# Fitting a minibinder to a DUF2019 domain

A surface that mixes exposed hydrophobic side chains with charged ones poses a chemical problem: a binder must cover the former without stranding the latter away from water. The target here, a DUF2019 domain-containing protein from an unclassified Aureimonas, presented such a surface to a 94-residue helical minibinder.

Target sequence: MITSTELKTASLNVLISEFTESAVRQAELQDDAEFENEDDIEAISREIYWGWEIRDEILARGADGTAALLGLFAYPSMQVKLSAAKAVLHAEPNRAREMIEAIAYASHPPQSGDAGMCLSFIDKQYPWQKE

Starting binder sequence: MLTVEKAFEVFEKAFEAYEKDPEAGINILRNFFEEHKEEFGDHLNEKAIEANIKQIKEDLSHPGKPAEVFDIPFGLFVKLLLKQNKEAEEKANQ

Structure prediction before any mutation:
């Protein structure tokens, strides 16, 4: 696992691997978490923040970064697919929306519920979705 | 009996209210959890509610403020709800 300072110099292949592993860890944490356990919910947020750092660097690589995230739509994990789709939502809105819809209708909790909530945000065009 | 659809509606309303007034959005979620705390016992007691509200507020304050702030806690609550409903069904069948 690389550090936050190493993100800037990492190859795109390394960044995609780290993003994928972060999404897998997020799904594992969510699967094991108890709603009442403060340590569990805090651990999920830390993993999400780490995933955001990796995402931001991938997107900073421009079209190559976007294409690499789109490639993760084929990855055999609903959480990886969902995280990648959210990451490219502004760069590839039609492709991202199609994937999020596919997940929402897959009847695969918790990711289908998460995707449904995400679609609601997209459809209502809430201001922070554009940030 | 609380349904996933009802929980979805409440989280949607909280998100919509948050856009206009962050504290209003947070209060919708807090009130919803408080309304249902008897149903979930120690899984949704005062301590659990405040821990989740605290984390949601921290997430909303984090640089980047992505759309995930509401869908992740919704997913966690749905997991709790589905587990509770399954346990209730199993007890009713004993």
């Amino acid at each position: 696992m690389i550090t936050s300072t190493e993100l800037k110099t990492a190859s795109l292949n390394v960044l995609i691997s780290e993003f994928t592993e972060s999404a897998v860890r997020q799904a594992e944490l969510q699967d094991d978490a108890e709603f009442e356990n403060e340590d569990d919910i805090e651990a999920i947020s830390r993993e999400i923040y780490w995933g955001w750092e990796i995402r931001d660097e991938i997107l900073a690589r421009g079209a190559d970064g976007t294409a690499a995230l789109l490639g993760l739509f084929a990855y055999p994990s609903m959480q990886v697919k969902l995280s990648a789709a959210k990451a490219v939502l502004h760069a590839e809105p039609n492709r991202a929306r199609e994937m999020i819809e596919a997940i929402a209708y897959a009847s695969h909790p918790p990711q289908s519920g998460d995707a449904g909530m995400c679609l609601s945000f997209i459809d209502k065009q809430y201001p922070w979705q554009k940030e | 009996m609380l349904t996933v659809e009802k929980a979805f509606e409440v989280f949607e309303k909280a998100f919509e209210a948050y856009e206009k007034d962050p504290e209003a959005g947070i209060n919708i979620l807090r009130n919803f959890f408080e309304e249902h705390k008897e149903e979930f016992g120690d899984h949704l007691n005062e301590k659990a509610i405040e821990a989740n509200i605290k984390q949601i507020k921290e997430d909303l304050s984090h640089p980047g403020k992505p759309a995930e702030v509401f869908d992740i806690p919704f997913g966690l609550f749905v997991k709790l709800l589905l587990k509770q409903n399954k346990e209730a069904e199993e007890k009713a069948n004993q």

All structures and binding outcomes below were computed, not measured.

In the starting model, binder helix 1 lay against target M117 and F121, helix 3 ran from target E36 to Y49, and helix 4 reached target F35, W52 and D114. Each mutant was made from, and compared with, the best design so far, called the template. Substitutions always refer to the binder.

## 1. F8T and G75A

F8T with G75A was likely neutral for binding, relative to the template. In helix 1, F8 had rested on target G116 and M117, whereas threonine only grazed G113. In helix 4, A75 met target Q30 and P110. Either the ring was dispensable or the new methyl group offset its loss. The template was kept.

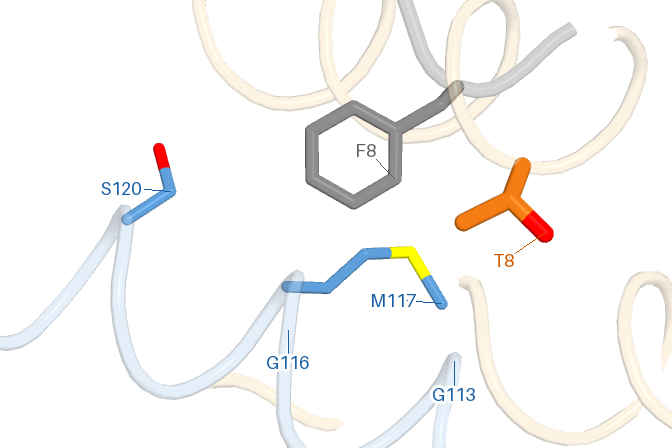
F8T beside target G113, G116, M117 and S120, with the old side chain gray, the new one orange and target residues blue. In every panel, a dashed line is a polar contact in that particular model; a bond that most other predictions lack is treated as absent in the text.

## 2. Q55M and A67G

Q55M with A67G was likely a setback for binding. Methionine preserved helix 3's contact with target I41 and S45 but lost the hydrogen bond to S45, as did binder D59. In helix 4, glycine gave up alanine's contact with target F121. Either loss could have mattered, and both substitutions were dropped.

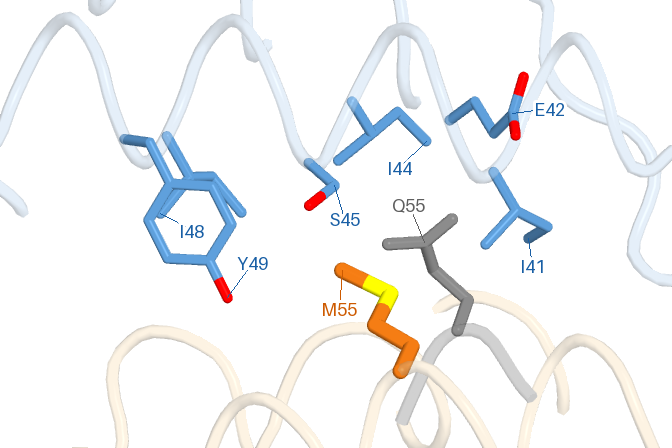
Q55M with target I41, S45, I48 and Y49.

## 3. D71S and I72R

Against the template, D71S with I72R raised predicted affinity. In helix 4, D71 had formed a salt bridge with target K86 but also pressed against the acidic D114. Serine traded that bridge for a hydrogen bond to D114, plausibly relieving repulsion. Arginine, whose stem is hydrophobic, retained isoleucine's contact with target I48. Their separate contributions were unresolved, and the pair entered the template.

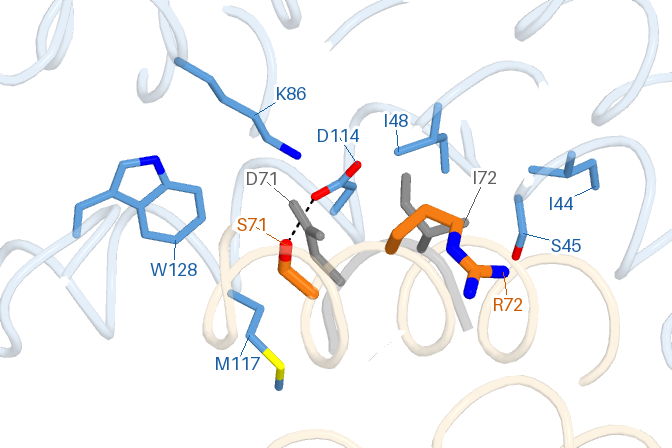
D71S and I72R with target I48, K86, D114 and M117.

## 4. F8M, F15Y and L44A

The mutant F8M/F15Y/L44A showed a large loss in predicted affinity. In helix 1, M8 still touched target G116 and M117, and Y15 still lay against F121 and Y126. Shortening the loop residue L44, however, removed its contact with target F35. Uncovering that ring was a plausible cause, though not an isolated one. The template stood.

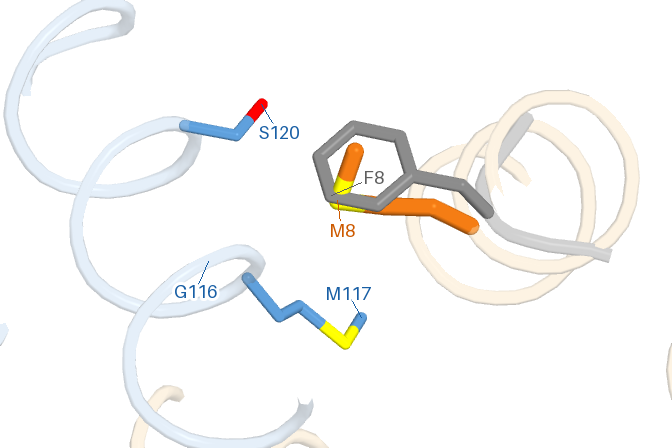
F8M with target G116, M117 and S120.

## 5. A48R, E68V and F77V

A48R, E68V and F77V together were likely highly detrimental to binding. The mutant could not be placed reliably on the target, so only the old contacts offered clues. A48 had sat against target E36, F77 against F35, and E68 had hydrogen-bonded to W52 and paired with R55 and K86. Valine could supply neither E68's charge nor F77's aromatic surface. The mutant was discarded.

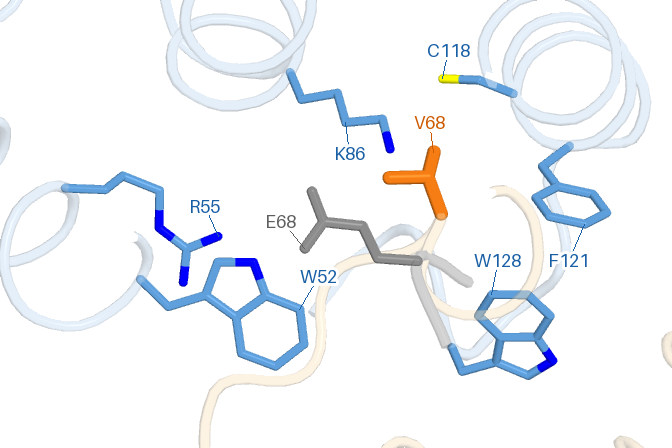
E68V with target W52, R55 and K86.

## 6. E16Q and F77L

E16Q with F77L was likely a step back in affinity. In helix 1, glutamine kept the hydrogen bond to target Y126 but forfeited the salt bridge to K124. L77 still touched target F35, perhaps less fully than a ring had. Neither substitution was retained.

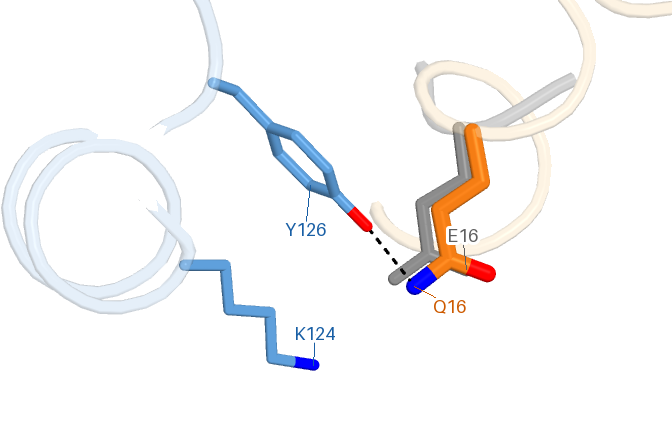
E16Q with target K124 and Y126.

## 7. E12Q, F33R and N52K

With the template as baseline, E12Q, F33R and N52K sharply lowered predicted affinity. Q12 lost the salt bridge to target K124. In helix 2, R33 abandoned phenylalanine's contact with target F35, and in helix 3, K52 lost asparagine's hydrogen bond to the F35 backbone. Bringing positive charges toward this hydrophobic ring may have been costly. The template was unchanged.

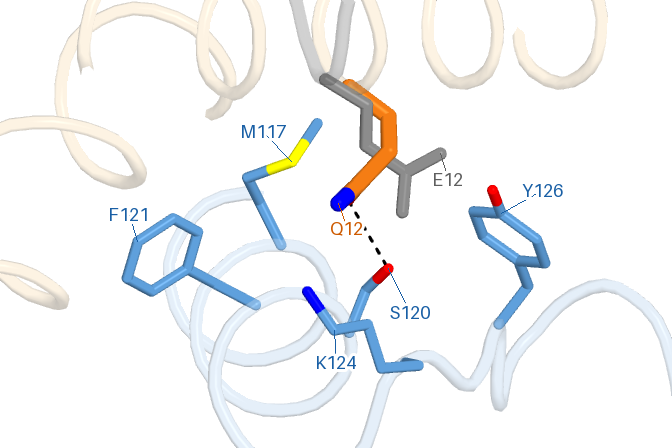
E12Q with target M117, S120 and K124.

## 8. A67G and R72L

The mutant A67G/R72L showed a loss in predicted affinity. Leucine touched target I48 as arginine had, but glycine largely withdrew from F121 and W128. Both mutants containing A67G had fared worse, suggesting that the methyl group supported packing or helix stability, although it was never removed alone. The pair was rejected.

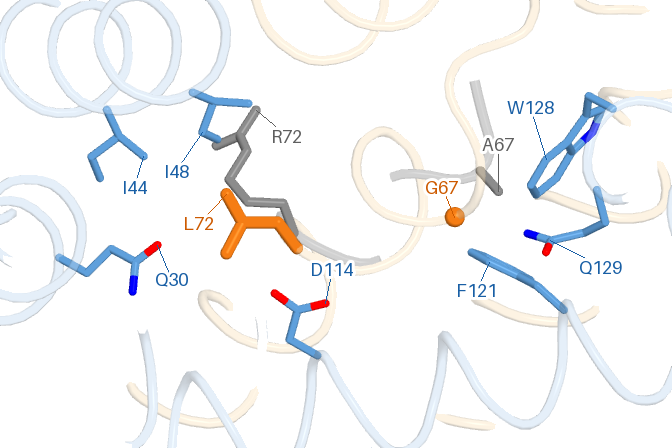
R72L and A67G with target I48, F121 and W128.

## 9. A51N and K65E

A51N with K65E was likely neutral for binding. In helix 3, N51 stayed against target E38. The loop residue K65 had touched target W52 and paired with E131, but also lay near the like-charged R55. Glutamate exchanged all this for a hydrogen bond to target H90, perhaps an even trade. The template was kept.

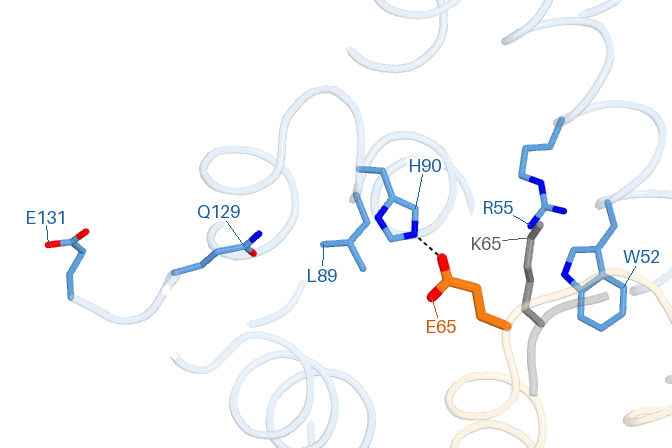
K65E with target W52, R55, H90 and E131.

## 10. A51V, K54Q and V69F

A51V, K54Q and V69F together were likely a setback for binding. V51 added contact with target I41, and F69 in helix 4 reached Y49 and W52, but Q54 in helix 3 lost lysine's salt bridge to E38. The extra hydrophobic contact apparently did not compensate, or the bulkier residues fitted poorly. None was adopted.

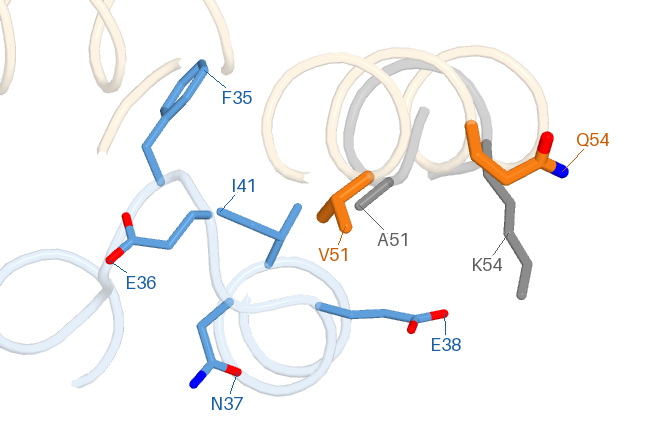
A51V and K54Q with target E38 and I41.

## 11. H43N, K65A and F70Y

H43N, K65A and F70Y kept predicted affinity near the template's. The loop residue N43 lost histidine's hydrogen bond to target E36, and A65 retained only the contact with W52. In helix 4, Y70 added target M117 to its contact with F121. The lost loop interactions seemed minor or replaceable, and the template stayed.

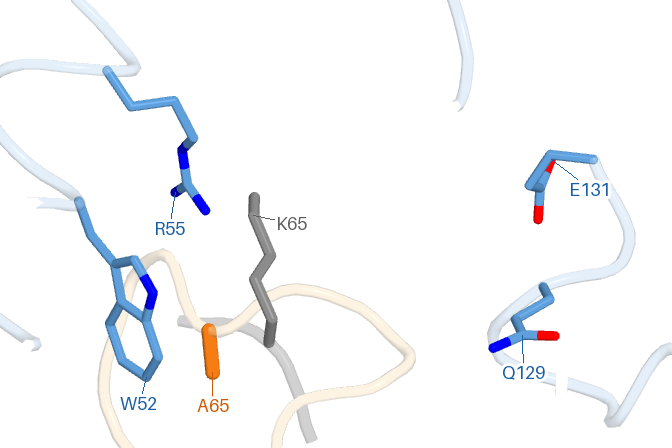
K65A with target W52, R55, Q129 and E131.

## 12. Q55R, E58D and L80I

The mutant Q55R/E58D/L80I showed a large loss in predicted affinity. R55 of the binder reached target E42 but lost the hydrogen bond to S45, echoing Q55M. D58 in helix 3 remained marginal to the interface, and I80 in helix 4 still touched target F35, although binder F33 and H43 lost their contacts with F35 and E36. The size of the drop was not fully explained, and the mutant was set aside.

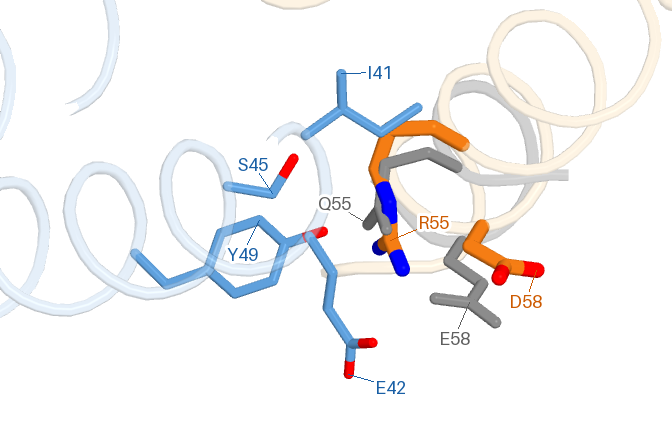
Q55R and E58D with target I41, E42, S45 and Y49.

## 13. N45S, P73S and V78E

N45S, P73S and V78E together were likely beneficial for binding. Neither serine held a steady target contact. In helix 4, V78 had only brushed target P109, whereas the longer glutamate lay against it and hydrogen-bonded to the G113 backbone. Removing P73 may also have steadied that helix, so the gain could not be assigned to one substitution. All three joined the template.

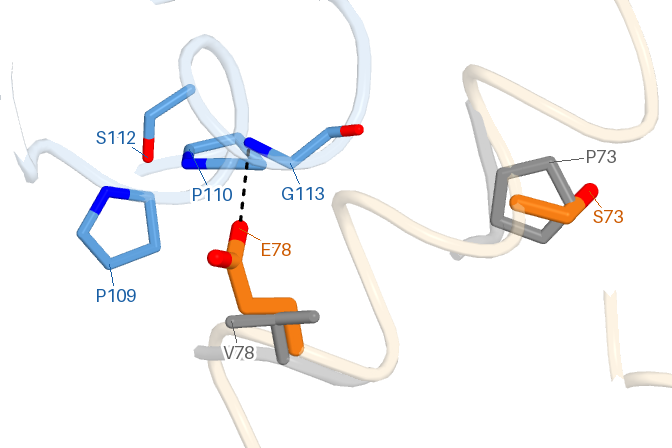
V78E and P73S with target P109, P110, S112 and G113.

## 14. L44I, E58R and D59E

L44I, E58R and D59E together were likely a step back in affinity. I44 still touched target F35, and R58 gained a salt bridge to E42. In helix 3, E59 kept the hydrogen bond to target S45 but bonded to Y49 through backbone instead of side chain. The longer acid may have suited this spot less well. The template was retained.

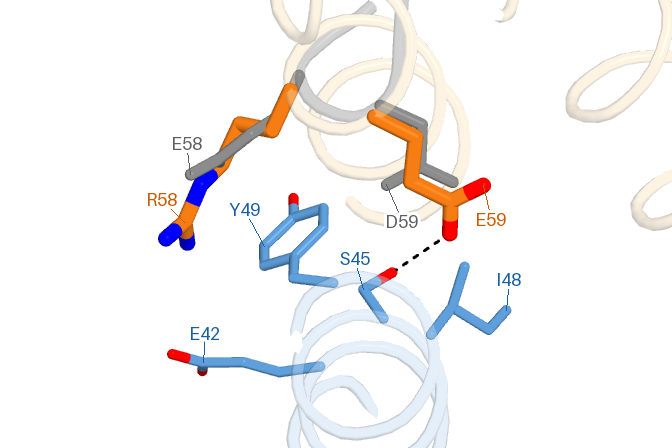
D59E and E58R with target E42, S45 and Y49.

## 15. E12K, K65F and A88R

E12K, K65F and A88R left predicted affinity at about baseline. K12 lost glutamate's bonds to target S120 and K124, F65 moved from W52 toward W128, and R88 in helix 4 stayed clear of the target. Tolerance of this charge reversal argued against E12Q as the main cause of the loss in mutant 7. The template was kept.

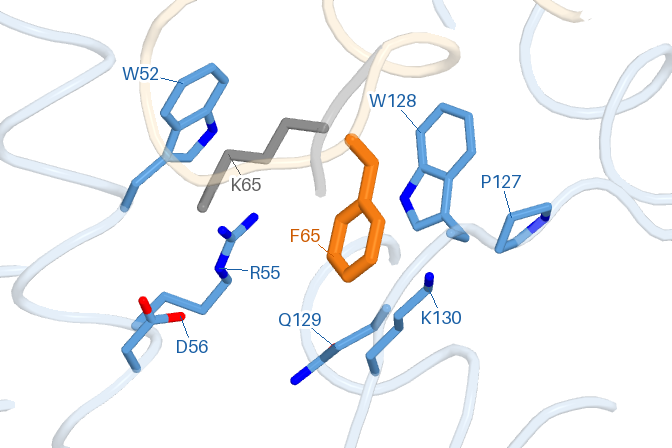
K65F with target W52, W128, Q129 and K130.

## 16. E19Y and D59F

The mutant E19Y/D59F showed a loss in predicted affinity. In helix 1, Y19 made a new contact with target P127. F59 spread across target S45, I48, Y49 and W52 but surrendered aspartate's hydrogen bonds to S45 and Y49. As with D59E, the result suggested a preference for a short polar side chain. Both substitutions were dropped.

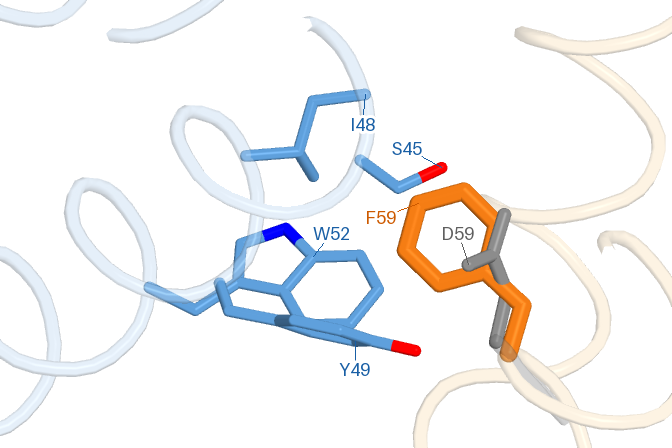
D59F with target S45, I48, Y49 and W52.

## What the target favored

The best design was mutant 13, carrying N45S, D71S, I72R, P73S and V78E. It was predicted to bind far better than the start, with a confidently modelled interface.

Final binder sequence: MLTVEKAFEVFEKAFEAYEKDPEAGINILRNFFEEHKEEFGDHLSEKAIEANIKQIKEDLSHPGKPAEVFSRSFGLFEKLLLKQNKEAEEKANQ

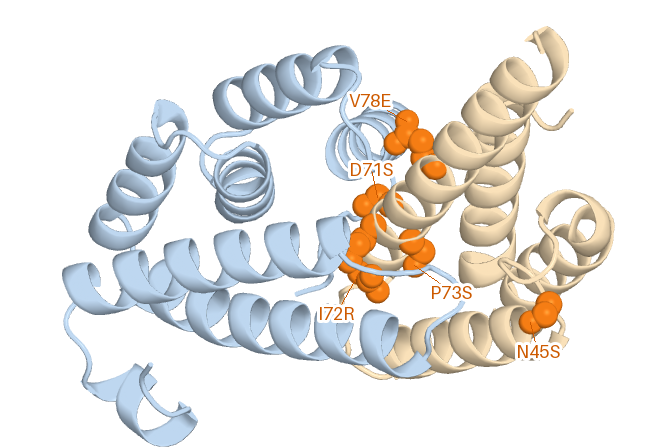
The final complex, with the target pale blue, the binder pale orange and side chains that differ from the start as orange spheres.

Because substitutions were made in groups, preferences at single positions remained inferences. The predictions favored hydrophobic cover for target F35 from binder L44, F77 and L80, with N52 bonding to its backbone. They also favored keeping binder A67 against target F121 and W128, beside the aromatic contacts that F11, F15, F70 and F74 made around target M117 and F121.

At polar sites, the predictions favored matched partners: binder Q55 and D59 for target S45 and Y49, K54 for target E38, and E68 for target W52 and R55. The improved designs placed a small neutral hydroxyl at binder 71 beside target D114, arginine at 72 against target I48, and glutamate at 78 within reach of the target G113 backbone. Binder position 65 tolerated varied chemistry.

The changes to avoid, on these predictions, were stripping hydrophobic cover from target F35, placing glycine at binder 67, and trading the hydrogen bonds to target S45 and Y49 for bulk.